# Swapping interface residues in an antibody against a WXG100 protein

The starting design was an antibody Fv lying across the helices of its target, a WXG100 family type VII secretion protein from Bacillaceae. All structures and binding effects here are model predictions, and experiments might show otherwise.

Target sequence: MSNIRLNPDELEGYAANYSRKAEDINGTIVELTQLTTNLGDLWEGEAFQAFFDQFEELKPSFLSMVELLQKIDQQLVSTAGALRDADTNVAGQIRA

Starting design: VH: EVQLVESGGGLVQPKGSLKLSCATSGFTFKFFYMHWVRQAPGKDLEWVARISSGKDSYATYYAASVKDRITISRDDSQSMLYLEMNSLRSEDTAMYYCVRDDPYLTPNTLGFWGQGTTLTVSS VL: EIQMTQTTSSLSASLGDRVTISCRASQDIKRRLNWYQQQPDGAVKLLIYYASRLHSGVPSRFSGSGSGTDYSLTITNLEQEDIATYFCQQYGDDVWTFGGGTKLEIK

Predicted complex (target, then binder):
């Protein structure tokens, strides 16, 4: 119990990386939405409509990925906090 | 659940100033563009201003009717949107809506609206 | 600034009817047009985006059409809950404008 091998600061570093990836994927989804909308100005007909519908059907899955990455970030930060609290509690007991 | 809650409305005298707030929750605020839209009693909806996300450098745009008197701003750490209004006129009397731009539908789509807060400029 | 005109300011119809609400832009807006429903209590929600795309949760009896400068919203099988004011809104340039609204009443 008193020999905690994980570094909470390193966990928070990993959390920041997941947060950055969530931002990158979200930005890509927004850019693709804009690009696909603009393509509709140039390309009309059933083929484009089928493509647009397929893109719209898949978009919720990519947004769910963004949400998952944010939850991983939150969990890693929470775990880092718990590890610090556990170490602080043991140190407090020893000094008492 | 997505929530947008406007506040800071009330009665203000002409040439006065007011700052409206919108507290948001239930979504990742920093990913979204945000807007203010107003409606004077018995009149049309009027788009007032928008502010982009941090990724797009918080760029702002204003309706001509309010340019130079109004500042839109946001605080991503607190998930808050603001509208600061100066030199208030009687024509600024309206219900003010906080509106979330939904970039996942098409660009510039006013997808989610708050309940609004009323500003009254006394004559 | 692009002007949006909804020529009909008020419309009366019966339950079960089909109604069409028109919206005209002062210039080509390339389908950058949204439709909103405003309830009598002031609550506003998005119905249609990009001229013809149905927003999530909106009944399929709502539909949008049009291109260039002329656009329309169609409501079929009219229900009591459809009593509202309907606004079109363009985003064809950086400054956005709404139409004057069409108030729908059930007789």
């Amino acid at each position: 119990m008193s020999n905690i091998r994980l570094n909470p600061d390193e966990l928070e570093g990993y959390a920041a990386n997941y947060s950055r990836k969530a931002e990158d994927i979200n930005g890509t989804i927004v850019e693709l939405t804009q690009l696909t909308t603009n393509l509709g100005d140039l390309w009309e007909g059933e083929a484009f409509q089928a493509f647009f519908d397929q893109f719209e059907e898949l978009k919720p899955s990519f947004l769910s990925m963004v949400e998952l990455l944010q939850k991983i970030d939150q969990q890693l930060v929470s775990t880092a906090g718990a590890l610090r609290d556990a170490d602080t509690n043991v140190a407090g007991q020893i000094r008492a | 659940e997505v929530q947008l809650v406007e506040s800071g409305g009330g009665l203000v005298q002409p040439k006065g100033s007011l700052k409206l707030s919108c507290a948001t929750s239930g979504f990742t605020f920093k990913f979204f563009y945000m807007h203010w839209v107003r409606q004077a009693p018995g009149k049309d909806l009027e788009w007032v201003a928008r502010i982009s996300s941090g990724k797009d450098s918080y760029a702002t745009y204003y309706a001509a009717s309010v340019k130079d008197r109004i500042t839109i701003s946001r605080d991503d750490s607190q998930s808050m949107l603001y509208l600061e209004m100066n030199s208030l006129r009687s024509e600024d009397t309206a219900m003010y809506y906080c509106v979330r731009d939904d970039p996942y539908l098409t660009p510039n789509t006013l997808g989610f609206w708050g309940q609004g807060t009323t500003l009254t400029v006394s004559s | 600034e692009i002007q949006m005109t909804q020529t009909t300011s008020s419309l009366s119809a019966s339950l079960g009817d089909r109604v069409t609400i028109s919206c005209r832009a002062s210039q080509d807006i390339k389908r950058r047009l949204n439709w909103y429903q405003q309830q009598p209590d002031g609550a506003v929600k998005l119905l249609i985006y990009y001229a013809s795309r149905l927003h999530s949760g909106v009944p399929s009896r709502f539909s949008g059409s049009g291109s260039g400068t002329d656009y329309s919203l169609t409501i079929t099988n009219l229900e009591q809950e459809d009593i509202a004011t309907y606004f079109c809104q363009q985003y064809g340039d950086d400054v956005w404008t709404f139409g004057g609204g069409t108030k729908l009443e059930i007789k």

Numbering runs sequentially along each chain, without an antibody numbering scheme.

At the centre, heavy-chain CDR-H3 set Tyr104 among target Asn26, Val30 and Leu63. To one side, heavy-chain CDR-H1 laid Phe31 across target Glu23, Asn26, Val66 and Gln70, while heavy-chain Lys30 formed a salt bridge with that glutamate. On the other side, light-chain Arg32 and Arg53 paired with target Asp41 and Asp53, respectively.

Each variant was made from, and compared with, the parent sequence, meaning the best design up to that point.

## Heavy-chain F31A and T106P

Heavy-chain F31A removed the ring spanning target Glu23, Asn26, Val66 and Gln70, and T106P replaced a CDR-H3 threonine that grazed target Thr33 and Thr37. Predicted affinity fell sharply, and no reliable binding position emerged. Alanine probably left the patch uncovered, though proline could also have distorted its loop.

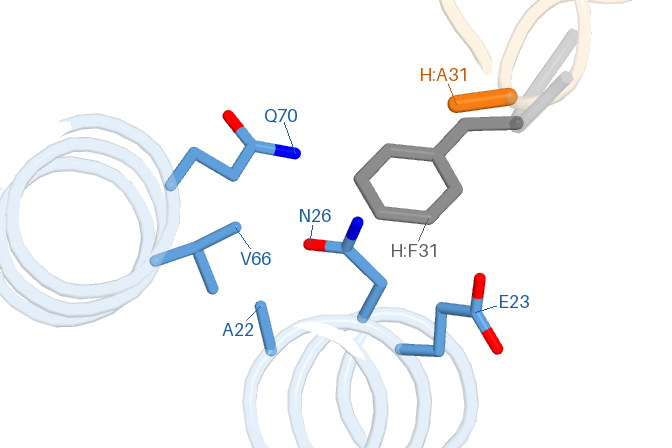
Heavy-chain F31A, with the old side chain gray, the new one orange, and target residues including Glu23, Asn26, Val66 and Gln70 blue. Each close-up shows one of several predicted models, with close polar atoms joined by dashes; the text counts only contacts that most of the models share.

## Heavy-chain F31A and light-chain R32Y

Here heavy-chain F31A came with light-chain R32Y in CDR-L1, where arginine had hydrogen-bonded to target Asn38 and paired with Asp41. The variant badly underperformed in silico and could not be placed with confidence. Tyrosine carries no positive charge, so two separate anchors may have gone at once.

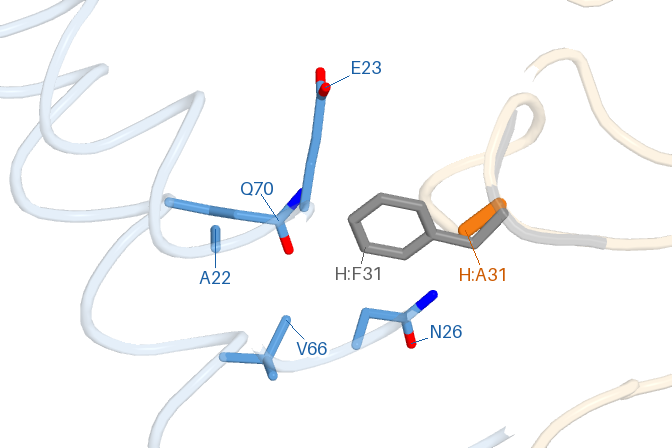
Heavy-chain F31A overlaid on the parent's pose, near target Glu23, Asn26 and Val66.

## Heavy-chain Y104F and P107V

Both swaps lay in CDR-H3. Heavy-chain Tyr104 had hydrogen-bonded to target Asn26 and touched Val30 and Leu63, while heavy-chain Pro107 rested against target Gln34 and Thr37. The result was a large predicted gain, and this variant became the parent sequence.

Phe104 nestled among target Asn26, Ile29, Lys59, Phe62 and Leu63, keeping the backbone hydrogen bond to Lys59. Heavy-chain Val107 met target Thr33, and light-chain Tyr50 gained a hydrogen bond to the backbone of target Thr37. A ring without a hydroxyl plausibly suited this largely nonpolar pocket better, although neither swap was tested alone.

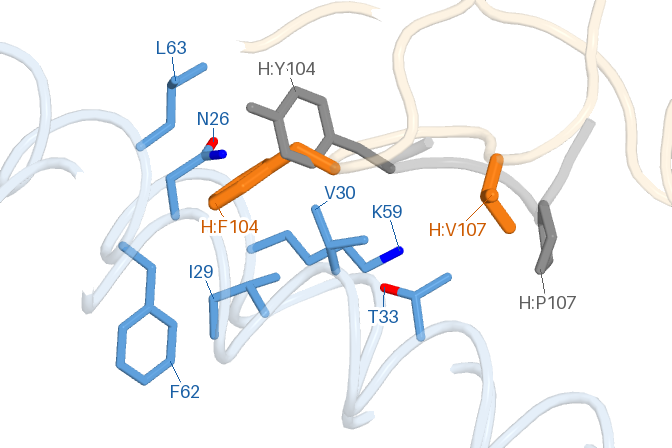
Heavy-chain Y104F and P107V with target Ile29, Thr33, Phe62 and Leu63.

## Heavy-chain F31Q and light-chain R53F

Heavy-chain F31Q put an amide in place of the CDR-H1 ring. Light-chain R53F replaced a CDR-L2 arginine that hydrogen-bonded to target Gln49, leaned on Phe52 and paired with Asp53. Predicted affinity dropped steeply, leaving no trustworthy pose. Losing both aromatic packing and a charge pair was a plausible cause.

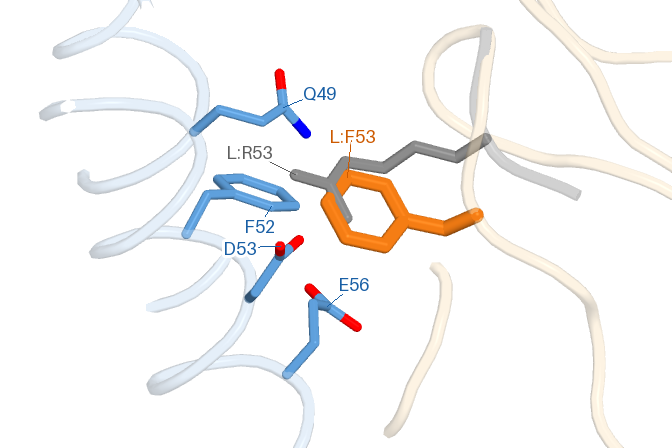
Light-chain R53F beside target Gln49, Phe52, Asp53 and Glu56.

## Heavy-chain F31H and light-chain R32Y

Heavy-chain F31H offered a smaller, polar ring to the patch around target Val66, while light-chain R32Y removed the partner of target Asp41. A large predicted loss followed, with the binding position unresolved. Histidine did not rescue a design carrying R32Y, but its own effect remained unclear.

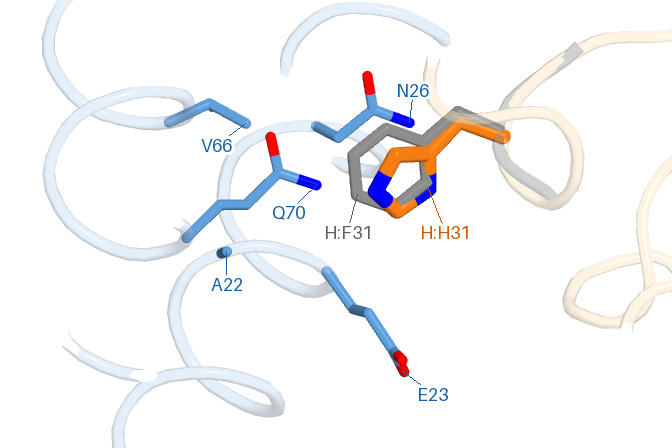
Heavy-chain F31H superimposed on the parent's pose, with target Asn26, Val66 and Gln70.

## Heavy-chain K55R and light-chain R32Q

Heavy-chain Lys55 in CDR-H2 had lain against target Gly27, and light-chain Arg32 had engaged target Asn38 and Asp41. With arginine and glutamine in their respective places, predicted affinity fell far below the parent's. No dependable complex emerged. Glutamine can hydrogen-bond but cannot form a salt bridge, which may have mattered, as may the bulkier group at position 55.

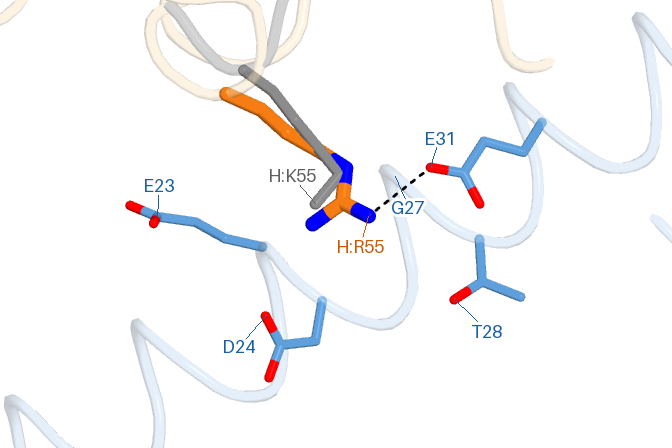
Heavy-chain K55R near target Asp24, Gly27 and Glu31.

## Heavy-chain F31H and light-chain R53M

Histidine again replaced heavy-chain Phe31 beside target Val66, and methionine replaced light-chain Arg53 beside target Gln49, Phe52 and Asp53. This pair underperformed by a wide margin in silico, and its placement was uncertain. Methionine offers length without charge, so the missing salt bridge was one suspect and the more polar ring another.

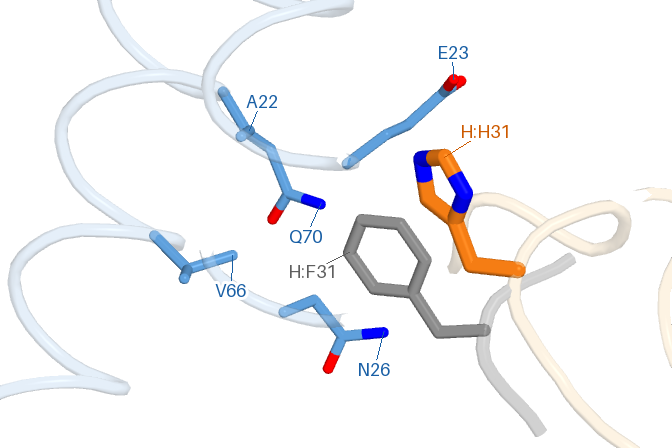
Heavy-chain F31H with target Glu23, Asn26 and Val66.

## Heavy-chain T28H and light-chain Y50F

Heavy-chain T28H changed a CDR-H1 residue hydrogen-bonded to target Gln70. Light-chain Y50F changed a CDR-L2 tyrosine that touched target Thr37 and Phe52 and bonded to the Thr37 backbone. The predicted loss was large.

His28 kept the bond to target Gln70 and added packing, while light-chain Phe50 retained its neighbours but lost the hydrogen bond. These modest changes did not clearly explain so big a drop.

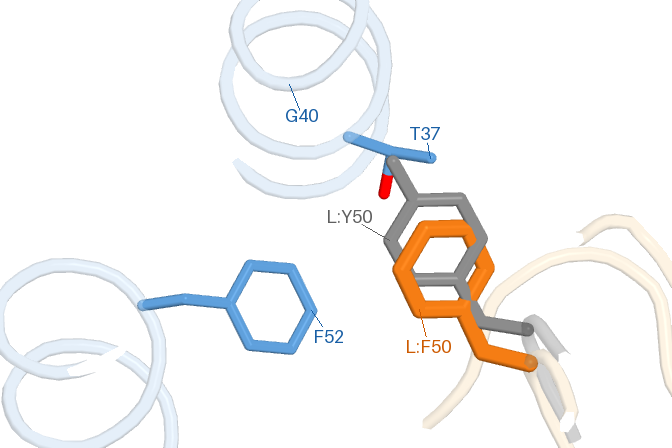
Light-chain Y50F beside target Thr37, Gly40 and Phe52.

## Heavy-chain Y33W and light-chain R53A

Heavy-chain Y33W enlarged a CDR-H1 ring that skimmed target Val30 and Gln34, and light-chain R53A truncated the arginine serving target Gln49, Phe52 and Asp53. Predicted affinity fell heavily.

Trp33 only brushed target Val30, and light-chain Ala53 scarcely reached target Phe52. The lost salt bridge and hydrogen bond probably outweighed a new contact between heavy-chain Leu105 and target Leu63.

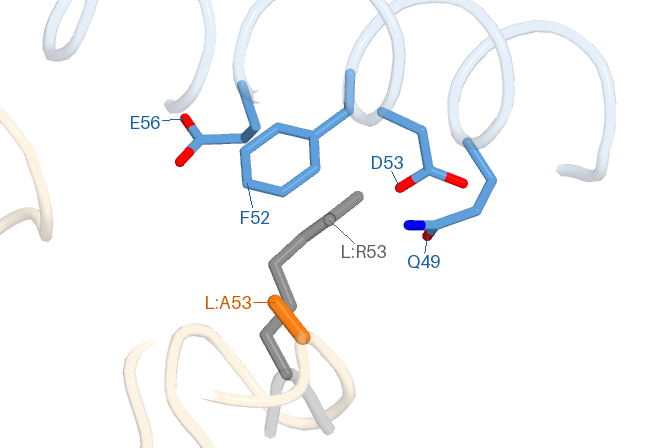
Light-chain R53A with target Gln49, Phe52 and Asp53.

## Heavy-chain F31E and light-chain R32N

Heavy-chain F31E placed an acid where phenylalanine had touched target Glu23 and Val66, and light-chain R32N shortened and neutralized the partner of target Asp41. In silico the variant greatly underperformed, without a convincing pose. Repulsion from Glu23 may have compounded the loss of the ring and salt bridge.

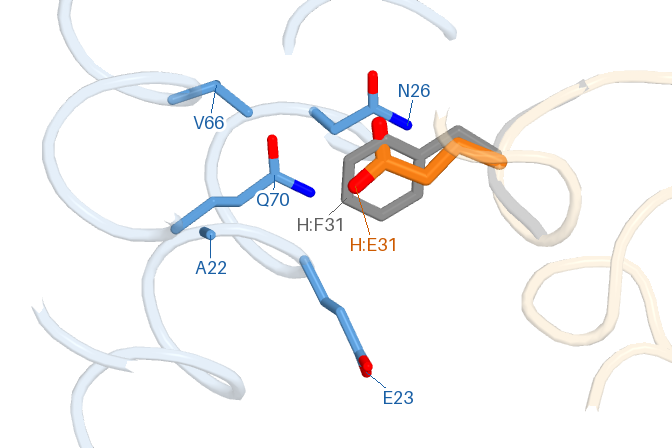
Heavy-chain F31E laid onto the parent's pose, near target Glu23, Asn26 and Val66.

## Heavy-chain L105V and light-chain Y50F

Heavy-chain L105V altered a CDR-H3 residue that touched target Lys59 and bonded to it through the backbone. Light-chain Y50F again removed the hydroxyl bonded to target Thr37. Together they brought a large predicted loss.

Val105 made only glancing contact with target Glu56 and Lys59, and light-chain Phe50 kept just its packing. Heavy-chain Lys30 and Phe31 picked up target Ser19 and Ala22, respectively. Valine branches close to the backbone and may have shifted the loop, though Y50F had already appeared in a large loss without it.

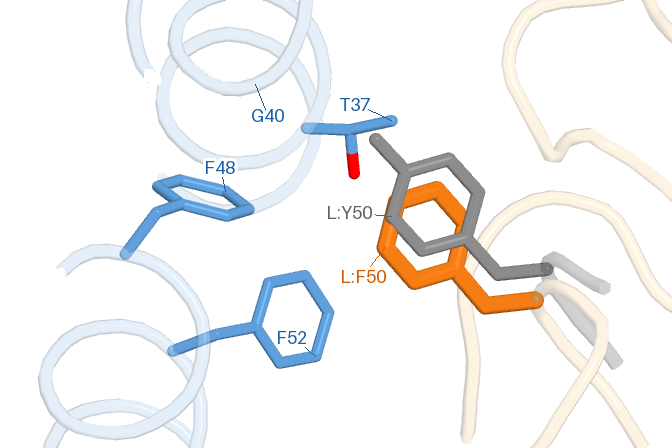
Light-chain Y50F among target Thr37, Phe48 and Phe52.

## Light-chain I29V and R32Y

Light-chain I29V trimmed a CDR-L1 residue with no persistent target contact, while R32Y replaced the arginine holding target Asn38 and Asp41. Predicted affinity plunged, and no pose was reliable. The conservative partner swap made losing arginine the likelier cause, although Ile29 could have supported the loop from within.

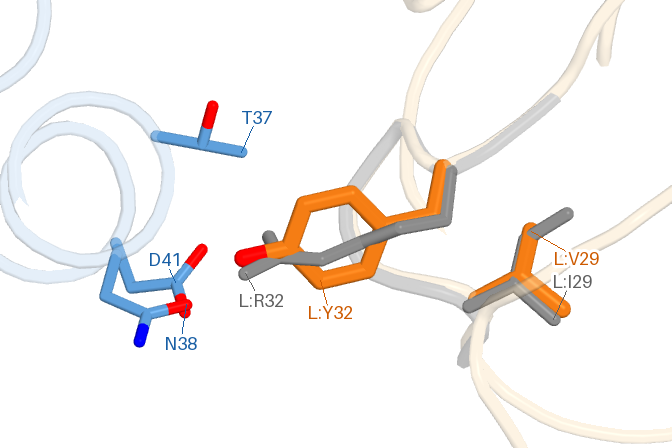
Light-chain R32Y and I29V overlaid on the parent's pose, with target Thr37, Asn38 and Asp41.

## Light-chain K30S and Y50M

Light-chain K30S shortened a CDR-L1 lysine resting on target Asp41, and Y50M replaced the ring against target Thr37 and Phe52. The variant underperformed severely in silico.

Ser30 hardly reached target Asp41, while light-chain Met50 kept both packing partners without the hydrogen bond. Removing positive charge near the aspartate may have hurt, but the two effects could not be separated.

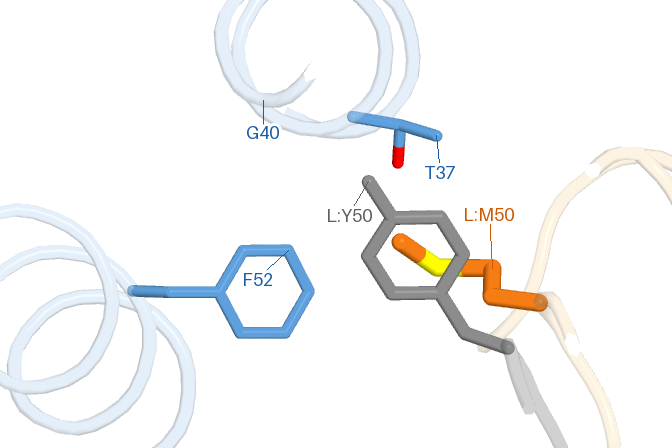
Light-chain Y50M near target Thr37, Gly40 and Phe52.

## Heavy-chain F31M and Y33N

These swaps removed two heavy-chain rings: Phe31, which stretched from target Glu23 to Gln70, and Tyr33, lightly touching target Val30 and Gln34. Predicted affinity fell.

Met31 held target Glu23 and Asn26 but missed Val66 and Gln70, and heavy-chain Asn33 made no lasting contact. Target Val30 passed from heavy-chain Pro103 to Val107, and light-chain Tyr50 lost its hydrogen bond. Methionine seemed only a partial substitute for the ring.

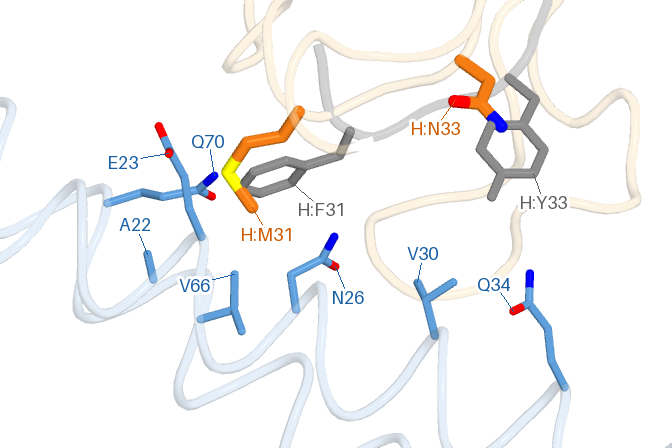
Heavy-chain F31M and Y33N with target Glu23, Asn26, Val30 and Val66.

## Heavy-chain F31Y and light-chain Y50T

Heavy-chain F31Y added a hydroxyl to the ring beside target Asn26 and Val66, and light-chain Y50T shrank the residue covering target Thr37 and Phe52. The outcome was a large predicted loss with no credible placement. The hydroxyl may have crowded its patch, or threonine may have been too short.

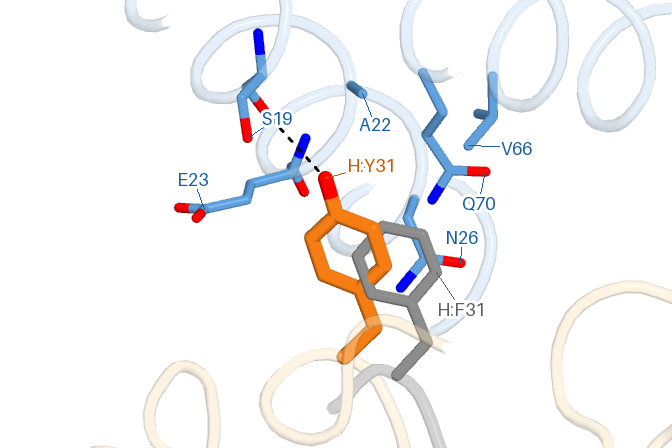
Heavy-chain F31Y near target Ser19, Ala22, Asn26 and Val66.

## Heavy-chain V107S and light-chain Y50L

Heavy-chain V107S replaced the valine against target Thr33. Light-chain Y50L replaced the tyrosine that bonded to target Thr37 and touched Phe52. This variant outperformed the parent sequence in silico, and both swaps were carried forward.

Leu50 still contacted target Thr37 and Phe52, so neither a ring nor its hydrogen bond was essential there. Heavy-chain Ser107 only grazed target Thr33 and Gln34, and light-chain Lys30 lost its packing against target Asp41. The contacts did not explain the gain.

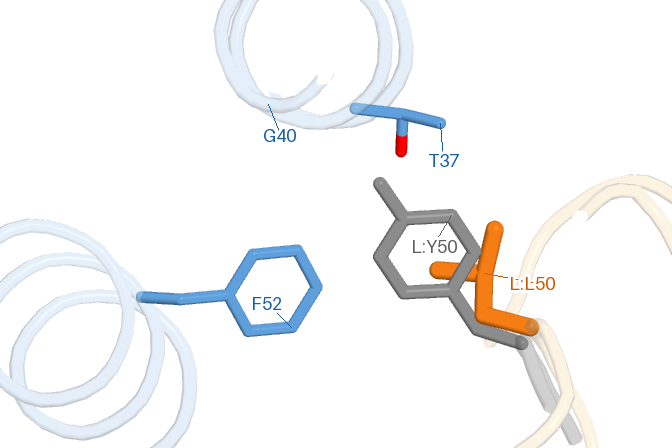
Light-chain Y50L beside target Thr37, Gly40 and Phe52.

## Heavy-chain F31L and F104W

Leucine replaced heavy-chain Phe31, now touching target Glu23, Asn26 and Val66. Tryptophan replaced heavy-chain Phe104 in the pocket around target Ile29, Phe62 and Leu63. Predicted affinity dropped far below that of the new parent.

Leu31 gained a backbone bond to target Asn26 but lost Val66. Heavy-chain Trp104 reached that valine and hydrogen-bonded to target Asn26, but lost the backbone bonds to Thr33 and Lys59. Heavy-chain Thr28 and Leu105 also lost their hydrogen bonds, while heavy-chain Lys30 gained one to target Ser19. The larger ring may have displaced CDR-H3.

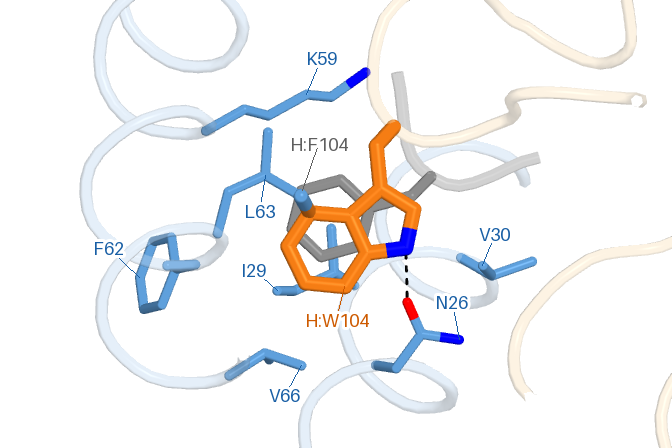
Heavy-chain F104W among target Asn26, Ile29, Phe62, Leu63 and Val66.

## Heavy-chain F31L and F104H

Heavy-chain F31L again removed the ring beside target Val66, while F104H put histidine where phenylalanine had met target Ile29, Phe62 and Leu63. A large predicted loss resulted.

Leu31 touched only target Asn26. Heavy-chain His104 hydrogen-bonded to that asparagine but lost packing with target Lys59 and Phe62 and the backbone bond to Thr33. Heavy-chain Lys30 gained a bond to target Ser19, while light-chain Tyr49 lost one to target Glu56. Histidine was perhaps too small and polar, although F31L could have accounted for much of the loss.

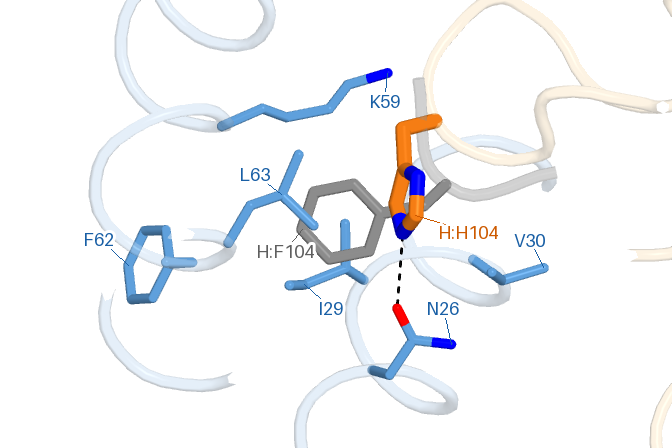
Heavy-chain F104H among target Asn26, Ile29, Phe62 and Leu63.

## The final design and what this target wants

The best design carried heavy-chain Y104F and P107S (by way of valine) with light-chain Y50L. It far outperformed the start in silico, and its interface was predicted with moderate confidence.

Final design: VH: EVQLVESGGGLVQPKGSLKLSCATSGFTFKFFYMHWVRQAPGKDLEWVARISSGKDSYATYYAASVKDRITISRDDSQSMLYLEMNSLRSEDTAMYYCVRDDPFLTSNTLGFWGQGTTLTVSS VL: EIQMTQTTSSLSASLGDRVTISCRASQDIKRRLNWYQQQPDGAVKLLIYLASRLHSGVPSRFSGSGSGTDYSLTITNLEQEDIATYFCQQYGDDVWTFGGGTKLEIK

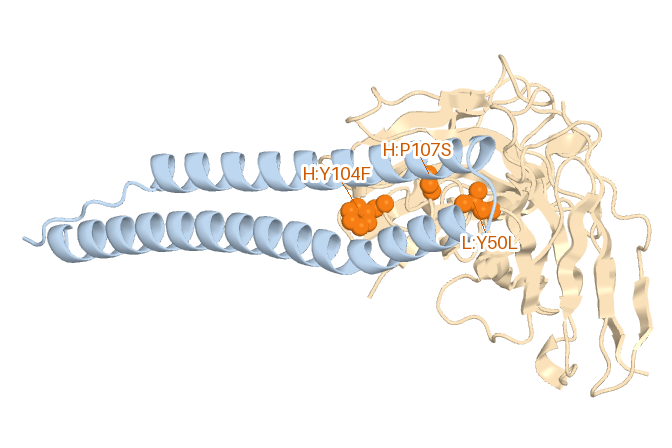
The final complex, with the target pale blue, the binder pale orange and side chains differing from the start as orange spheres.

The predictions favored phenylalanine at heavy-chain 104, in the pocket formed by target Ile29, Phe62 and Leu63, with the CDR-H3 backbone bonded to target Lys59. Designs with tyrosine, tryptophan or histidine there hydrogen-bonded to target Asn26 yet fared worse, suggesting that nonpolar fit mattered more. Phenylalanine was also favored at heavy-chain 31, reaching from target Glu23 and Asn26 across to Val66.

On the light-chain side, the predictions favored Arg32 and Arg53 opposite target Asp41 and Asp53. Leucine at light-chain 50, against target Thr37 and Phe52, did well alongside a small serine at heavy-chain 107.

Because all swaps came in pairs, these preferences remain inferences. The predictions argued against replacing either phenylalanine, neutralizing either arginine, or disturbing the backbone hydrogen bonds of CDR-H3.